# Fitting a nanobody to a DUF961 protein

How can one binder suit a surface where leucines and phenylalanines lie among charged side chains and loop backbone? Covering nonpolar groups is generally favorable, but polar groups stripped of water need new partners. This site on a DUF961 domain-containing protein from Flavonifractor poses that problem.

Target sequence: MPKIVGVVRTSFTAKDGTQISGRTFFTEEPVKPDQGIGQRTDRFFLSDAKLATLSFKPDLALGFEVQILYNRYGKVENLVLIDQLDSDLEVET

Starting nanobody: QVKLEESGGGSVQAGGSLRLSCAASGHISKINLMGWFRQVPGKEREGVARINTGNGYTWYADSVRDRFTISQDNAKNTVYLQMNSLKLEDTAIYYCTLEYVRRLTYRSDGDVWGQGTQVTVSS

The predicted pose of the binder on its target:
Amino acid sequence: MPKIVGVVRTSFTAKDGTQISGRTFFTEEPVKPDQGIGQRTDRFFLSDAKLATLSFKPDLALGFEVQILYNRYGKVENLVLIDQLDSDLEVET
Amino acid sequence: QVKLEESGGGSVQAGGSLRLSCAASGHISKINLMGWFRQVPGKEREGVARINTGNGYTWYADSVRDRFTISQDNAKNTVYLQMNSLKLEDTAIYYCTLEYVRRLTYRSDGDVWGQGTQVTVSS
């Protein structure tokens, strides 16, 4: 499973003048021994709007494993933390 | 419901070492982001070091990298901050924190903070 190893504040101006901000995620994952050596890496951007829909706080996710979900166009649509749920927190309030 | 107790603060000469401890009690999950923030009076507080108690992943502020080491004892729900090569600018109130990584609909999203412990570095 990919592990988040970087979360970088990212902003830019689109062609129509719209300000877009969000986070760029950097992940790594061990290459399988029968396929090679080292780490497989990836990076992708999620806008603030997409970040607000995540089930976790992206700025606190360093070191967590995630499942990356892609839409039909190959863009990252969602991230799901793979680490175990904290069931004790689910029963509060 | 979760309570953090800090210990190990105090006064030390520049170049010396201190070790802070933070024991968590109450209803504690298996996976937390624990660590320390510090605040010099009149300045914004800053993150110092953090550890994911579930997988041991750590993060350090640049100002303390290679001088401070965060570690954990999961059997005692305790994290430690070893502070070596202390400098005058390390003088601050150090707060232990516990932060929830997941967003929860039915509870406060607020972090848990300790009472703070003074660290004073003198020449």

Every structure and effect on binding described here comes from computation rather than experiment. Numbering is sequential along each chain, not by an antibody scheme, and CDR1 to CDR3 are the nanobody's binding loops. Each round mutates the parent sequence, the best design so far, and is compared with it.

## Round 1

The binder receives tyrosine in place of Asn55 (CDR2) and threonine in place of Arg103 (CDR3). Both original side chains hydrogen-bond to target backbone: Asn55 at Gly63, and Arg103 at Leu51, Ala52, Leu54 and Phe56.

The pair is predicted to destabilize the complex and is dropped. No reliable binding geometry emerges. Threonine is probably too short to replace arginine's bonds, though tyrosine may share the blame.

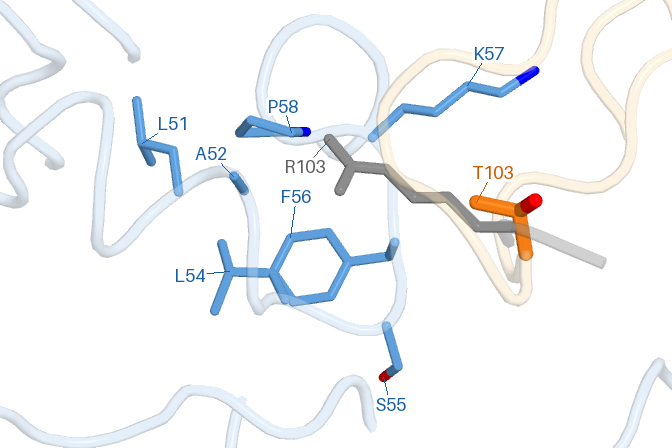
Threonine (orange) in place of Arg103 (gray), with target residues in blue, including Leu51, Ala52, Leu54 and Phe56. Each close-up shows one of several predicted models, with close polar atoms joined by dashes; the description keeps to bonds found in a majority of the models.

## Round 2

Arginine goes in place of Thr58, a CDR2 residue with no consistent target contact, and leucine in place of Arg102, which rests on target Leu81 from CDR3.

This is predicted to be helpful, and both mutations are kept. Leu102 meets target Phe56, Gln84 and Leu89, while binder Asp111 gains a salt bridge to target Lys57. Leucine plausibly suits these largely nonpolar neighbors, but Arg58 could contribute even without a lasting contact.

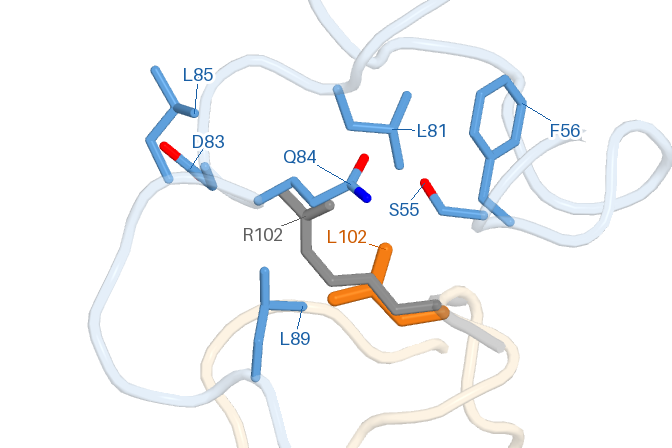
Leucine in place of Arg102, with target Phe56, Leu81, Gln84 and Leu89.

## Round 3

The single mutation is leucine in place of Ile31, which in the parent sequence lies against target Phe64, Asp83 and Gln84 from CDR1.

It is predicted to stabilize the complex and carries forward. The nanobody shifts, Leu31 touches target Phe64 and Leu81, and binder Val101 reaches target Ala61 and Leu81. Moving the side chain's branch point seems to improve the hydrophobic fit.

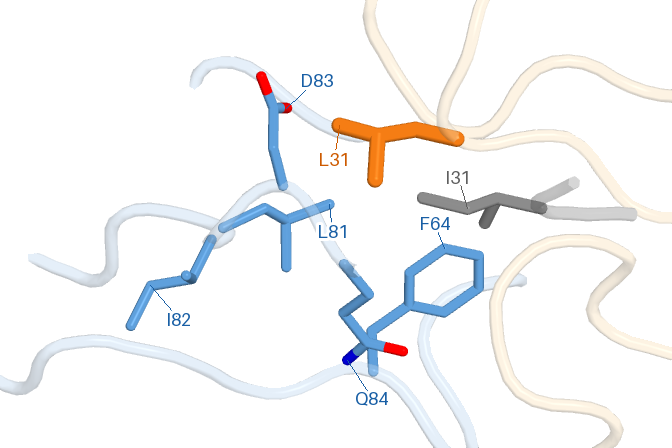
Leucine in place of Ile31, with target Phe64, Leu81, Asp83 and Gln84.

## Round 4

Threonine returns in place of Arg58, which has no regular target partner. Lysine comes in place of Arg103, whose side chain bonds to the backbone of target Leu51, Ala52 and Phe56.

The combination is predicted to be harmless but no improvement, so the parent sequence stays. Thr58 remains unengaged, and Lys103 bonds to target backbone at Leu51, Ala52 and Leu54. Another long, positive hydrogen-bond donor can apparently do arginine's job.

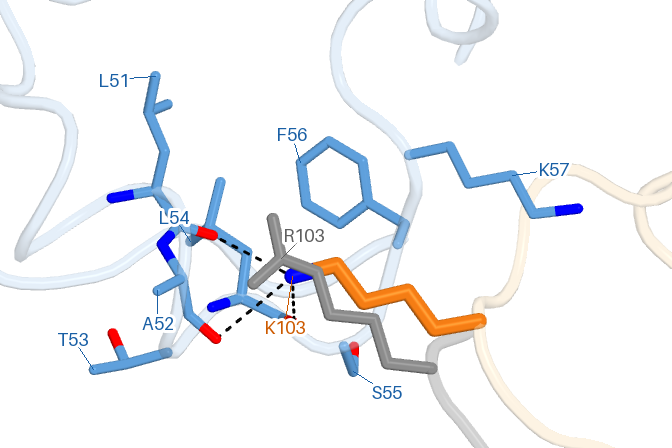
Lysine in place of Arg103, with target Leu51, Ala52, Leu54 and Phe56.

## Round 5

Lysine in place of the backbone-binding Arg103 now accompanies serine in place of Asn55, the hydrogen-bond partner of target Gly63.

Together they are predicted to stabilize the complex, and both join the parent sequence. Binder Ser55 keeps the bond and nestles against Gly63, while Lys103 bonds to target Leu51 and Leu54. The nanobody shifts, losing some CDR1 packing, but its Asn52 gains a bond to target Leu62 backbone and its Arg50 meets target Leu60. Round 4 hints that the smaller serine enables this, although position 58 also differed there.

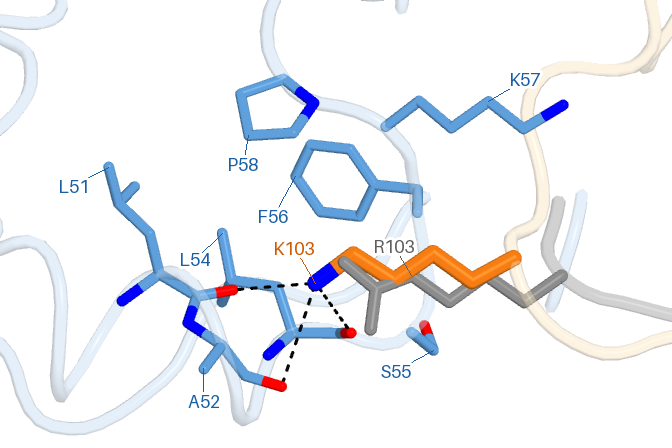
Lysine in place of Arg103 near target Leu51, Leu54 and Phe56, with the old binder laid onto the new pose.

## Round 6

This round puts tryptophan in place of Tyr57 (CDR2) and histidine in place of Leu102. Tyr57 touches target Lys3, Val5, Leu62 and Gly63 and hydrogen-bonds to Glu28; Leu102 touches target Phe56 and Gln84.

The change is predicted to be very harmful and is discarded. In a shifted complex, Trp57 retains only target Leu62 and Gly63, and His102 trades its packing for a bond to target Ser55 backbone. Lost packing at either position could be responsible.

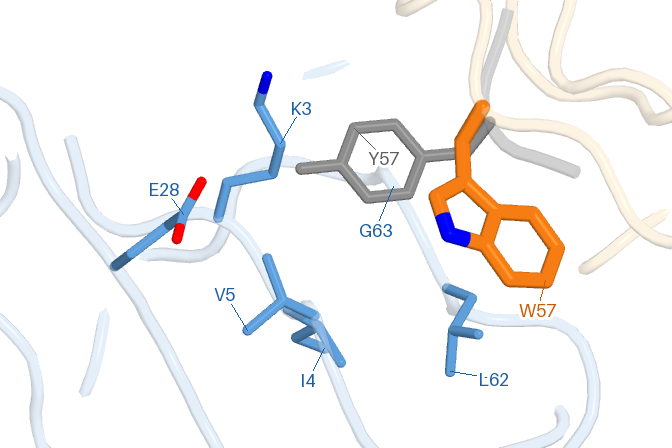
Tryptophan in place of Tyr57, with target Lys3, Val5, Glu28 and Leu62.

## Round 7

Lysine is tried in place of Arg58, which now just grazes target Leu62.

The mutation is predicted to destabilize the complex, so arginine remains. Lysine grazes the same residue, while CDR1 gains contacts with target Leu60 and Phe64 and loses one with Asp83. These contacts do not explain the result.

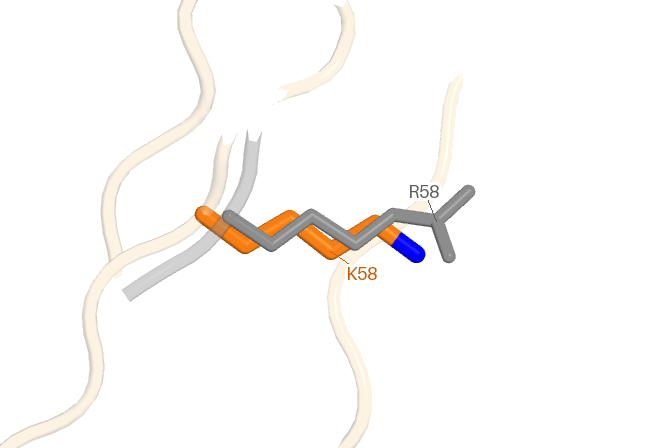
Lysine in place of Arg58, with no target residue near enough to draw.

## Round 8

The mutations are glycine in place of Ser29, a CDR1 residue that brushes target Glu90, and lysine in place of Tyr57, which spans target Lys3, Val5, Glu28, Leu62 and Gly63.

They are predicted to destabilize the complex greatly, and neither is kept. The variant cannot be placed with confidence. Lysine would remove a broad ring and bring positive charge near target Lys3, while glycine may loosen CDR1.

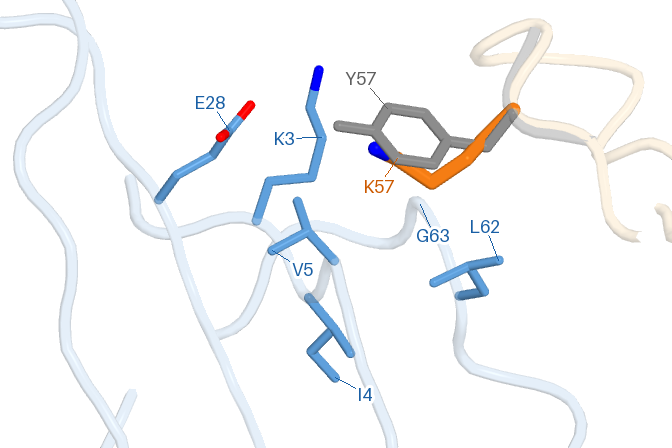
Lysine in place of Tyr57, laid onto the earlier design's pose, with target Lys3, Val5, Glu28 and Leu62.

## Round 9

Alanine goes in place of Leu33 (CDR1), which contacts target Phe64, and leucine in place of Glu99 (CDR3), which contacts target Leu60.

Predicted to be harmful, the pair is set aside. Leu99 still meets Leu60, but Ala33 has no lasting contact, and binder Tyr57 loses its bond to target Glu28. Alanine may be too small to cover the hydrophobic patch.

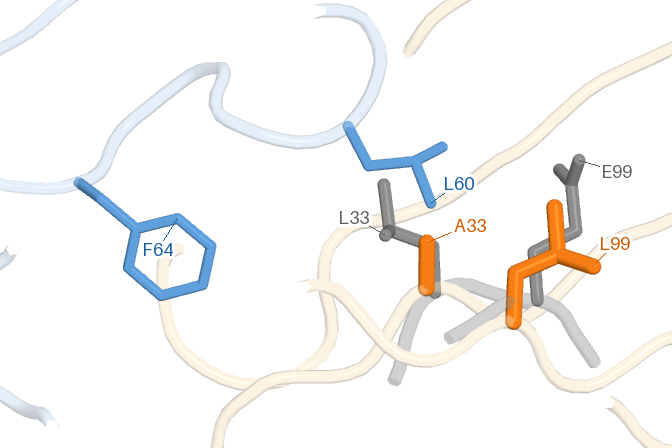
Alanine in place of Leu33 and leucine in place of Glu99, with target Leu60 and Phe64.

## Round 10

The binder takes tyrosine in place of Leu31, now against target Asp83 and Gln84, and glutamine in place of Asp111, the CDR3 salt-bridge partner of target Lys57.

This is predicted to be severely harmful, and the parent sequence stands. With no dependable model of the complex, crowding by tyrosine and loss of the charge pair are only possible causes.

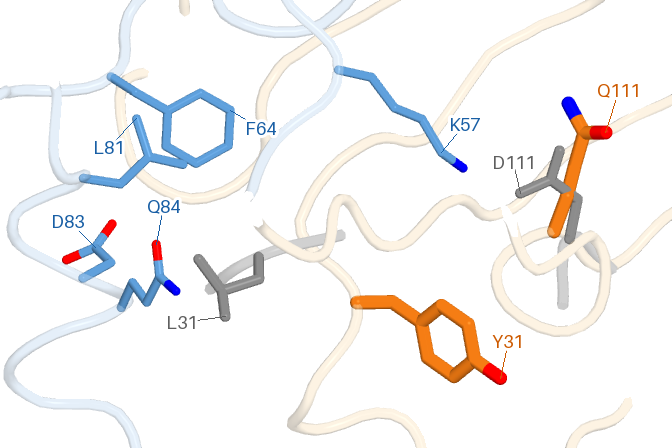
Tyrosine in place of Leu31 and glutamine in place of Asp111, laid onto the earlier design's pose, with target Lys57, Asp83 and Gln84.

## Round 11

Arginine comes in place of Lys30, a CDR1 residue leaning on target Asp83.

The swap is predicted to destabilize the complex and is rejected. Arg30 forms a salt bridge with Asp83, but binder Leu102 loses target Phe56. A new charge pair, which costs hydration, may not repay packing lost elsewhere.

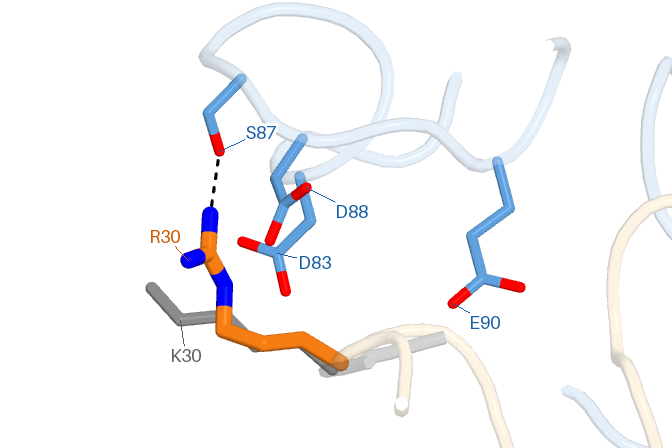
Arginine in place of Lys30, with target Asp83, Ser87, Asp88 and Glu90.

## Round 12

Phenylalanine goes in place of Leu33, beside target Phe64, and threonine in place of Val101, a CDR3 residue nestled among target Leu60, Phe64 and Leu81.

These mutations are predicted to be harmful and go no further. Phe33 moves to target Leu60 and Leu62. Thr101 keeps the main-chain bond to target Lys57 and adds a bond to Leu60 backbone, but loses Leu81. The ring may be too bulky, or the hydroxyl ill suited to nonpolar surroundings.

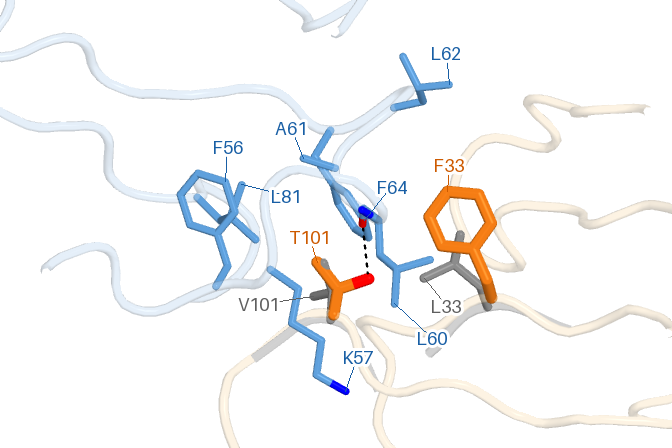
Phenylalanine in place of Leu33 and threonine in place of Val101, with target Leu60, Leu62, Phe64 and Leu81.

## Round 13

CDR1 receives serine in place of Asn32, which lacks a consistent target contact, and isoleucine in place of Leu33, which touches target Phe64.

The pair is predicted to be helpful and enters the parent sequence. Ser32 stays unengaged, Ile33 covers both target Leu60 and Phe64, and binder Trp59 gains target Leu60 and Leu62. Better hydrophobic coverage may outweigh losing the bond to target Gly63 and bringing binder Asp109 near the like-charged target Glu92. Neither mutation is tested alone.

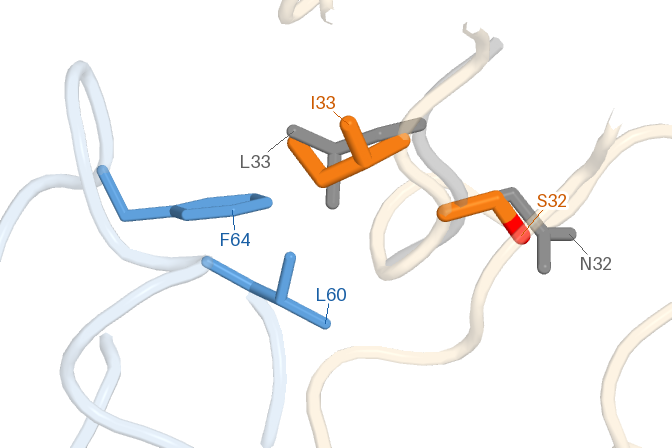
Serine in place of Asn32 and isoleucine in place of Leu33, with target Leu60 and Phe64.

## Round 14

Asparagine returns in place of binder Ser55, next to target Gly63, with lysine in place of Leu102, which rests on target Phe56 and Gln84.

The combination is predicted to destabilize the complex and is dropped. Asn55 restores the Gly63 hydrogen bond, but Lys102 only skims the target, and binder Ile33 loses target Leu60. As in rounds 2 and 6, a nonpolar residue seems preferable at 102.

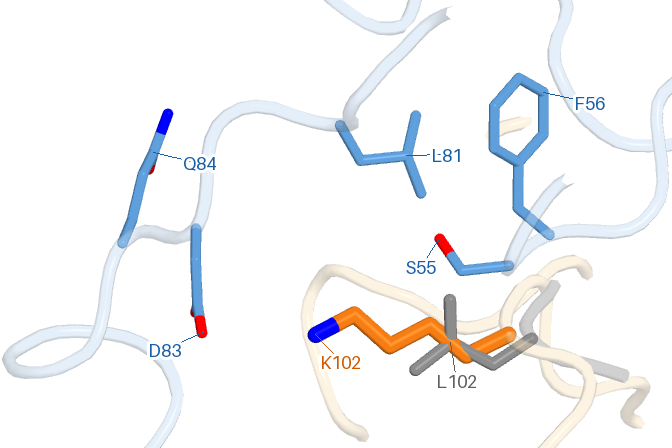
Lysine in place of Leu102, with target Phe56, Leu81 and Gln84.

## Round 15

CDR2 takes histidine in place of Ser55, against target Gly63, and tyrosine in place of Trp59, which covers target Leu60 and Leu62.

The change is predicted to be harmful, leaving the parent sequence intact. His55 bonds to Gly63 backbone, while Tyr59 reaches only Leu62. The smaller ring may cover too little of the leucine pair.

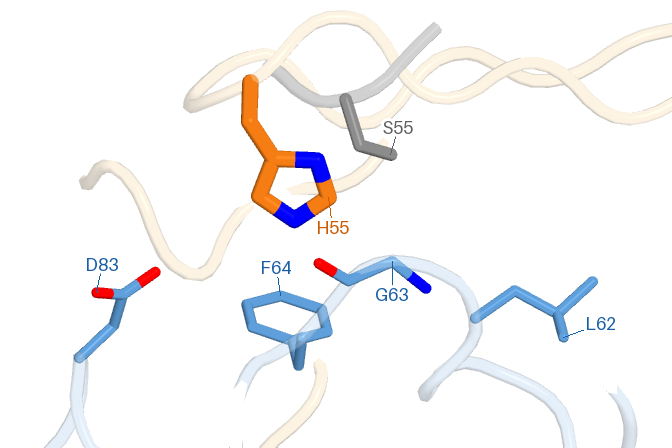
Histidine in place of binder Ser55, with target Leu62, Gly63 and Phe64.

## Round 16

Aspartate goes in place of Asn52, a CDR2 residue that hydrogen-bonds to target Leu62 backbone and touches Phe64.

This mutation alone is predicted to destabilize the complex greatly and is discarded. Asp52 keeps the Phe64 contact but loses the bond, and binder Arg50, Ser55 and Tyr57 each lose a contact. Aspartate lacks asparagine's donor group, so it probably leaves a negative charge facing a carbonyl oxygen.

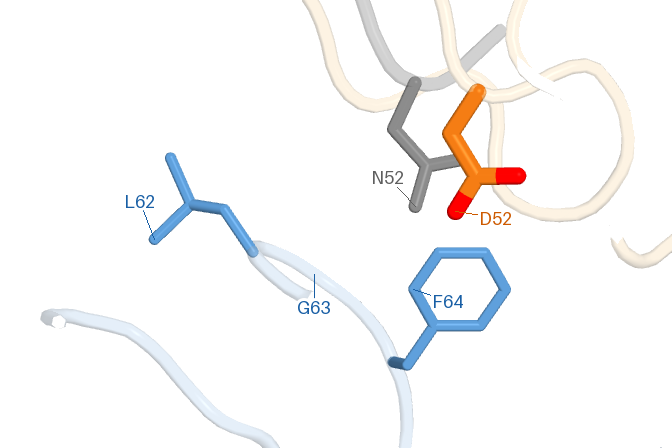
Aspartate in place of Asn52, with target Leu62, Gly63 and Phe64.

## Round 17

Aspartate in place of Asn52, the partner of target Leu62, is combined with phenylalanine in place of Tyr100, a CDR3 residue whose backbone bonds to target Lys57.

The pair is predicted to be very harmful and is not kept. Phe100 preserves its backbone bond, while Asp52 again loses the bond to Leu62. Given round 16, aspartate is probably explanation enough.

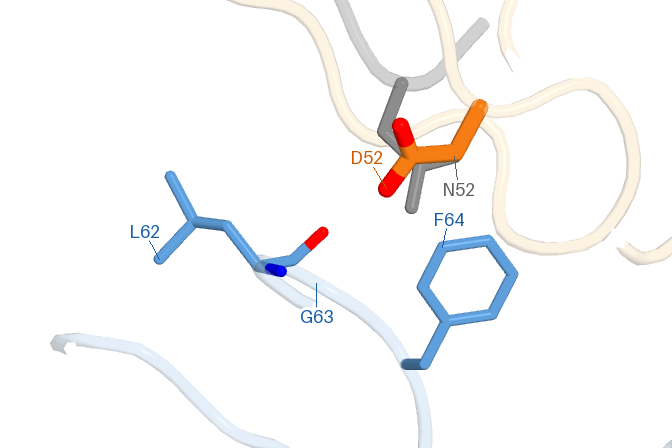
Aspartate in place of Asn52 in this variant, beside target Leu62, Gly63 and Phe64.

## Round 18

Methionine comes in place of Trp59, which lies over target Leu60 and Leu62, and glutamate in place of Tyr100, linked through its backbone to target Lys57.

Together they are predicted to destabilize the complex severely, and both are rejected. Glu100 keeps the backbone bond, but binder Met59 and Val101 both lack contact with target Leu60. Uncovering that leucine, or adding negative charge near an acid-rich site, could account for the loss.

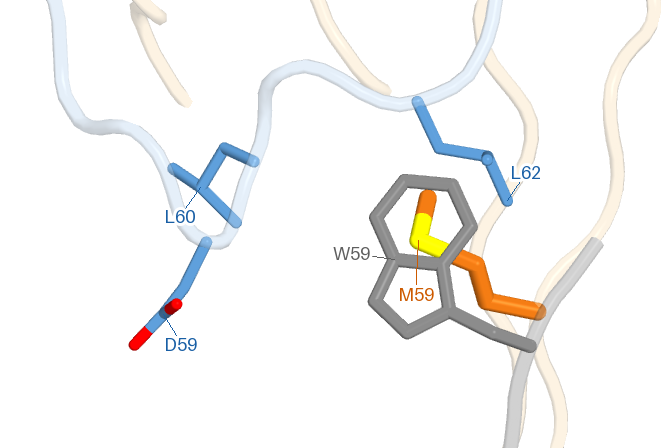
Methionine in place of Trp59, with target Asp59, Leu60 and Leu62.

## What this target wants from a binder

The best design comes from round 13 and is predicted to form a far more stable complex than the starting nanobody. Its new residues are Leu31, Ser32, Ile33, Ser55, Arg58, Leu102 and Lys103.

Final sequence: QVKLEESGGGSVQAGGSLRLSCAASGHISKLSIMGWFRQVPGKEREGVARINTGSGYRWYADSVRDRFTISQDNAKNTVYLQMNSLKLEDTAIYYCTLEYVLKLTYRSDGDVWGQGTQVTVSS

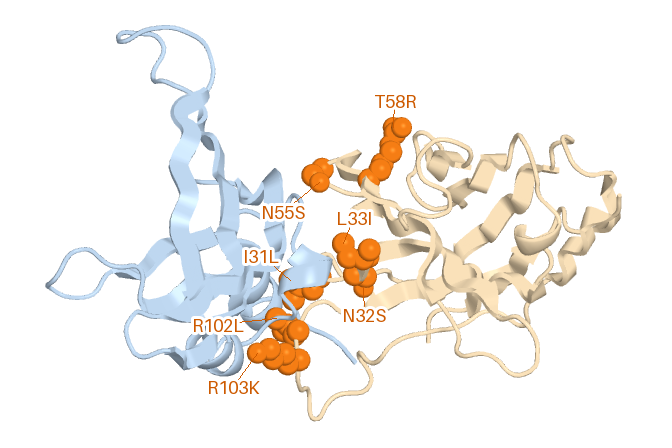
The final complex, with the target pale blue, the binder pale orange and side chains that differ from the start as orange spheres.

The predictions favor well-fitted nonpolar side chains over target Phe56, Leu60, Leu62, Phe64 and Leu81, supplied by binder Ile33, Trp59, Val101 and Leu102. They also prefer leucine to isoleucine at binder position 31, and favor Tyr57, whose ring reaches target Lys3 and Val5.

For the target's backbone, they favor hydrogen-bond donors: neutral asparagine at binder position 52 and a long, positive lysine or arginine at 103. Small serine fits at 55, while Lys30 and Arg58 each fare better than the other basic residue tried.

The clearest thing to avoid is aspartate at 52. Paired mutations also argue, less directly, against replacing Tyr57 or Trp59, shortening 103 to threonine, putting alanine or phenylalanine at 33, or making 101 or 102 polar. In these predictions, an added hydrogen bond or salt bridge does not by itself make a better design, especially when hydrophobic packing is lost along with it.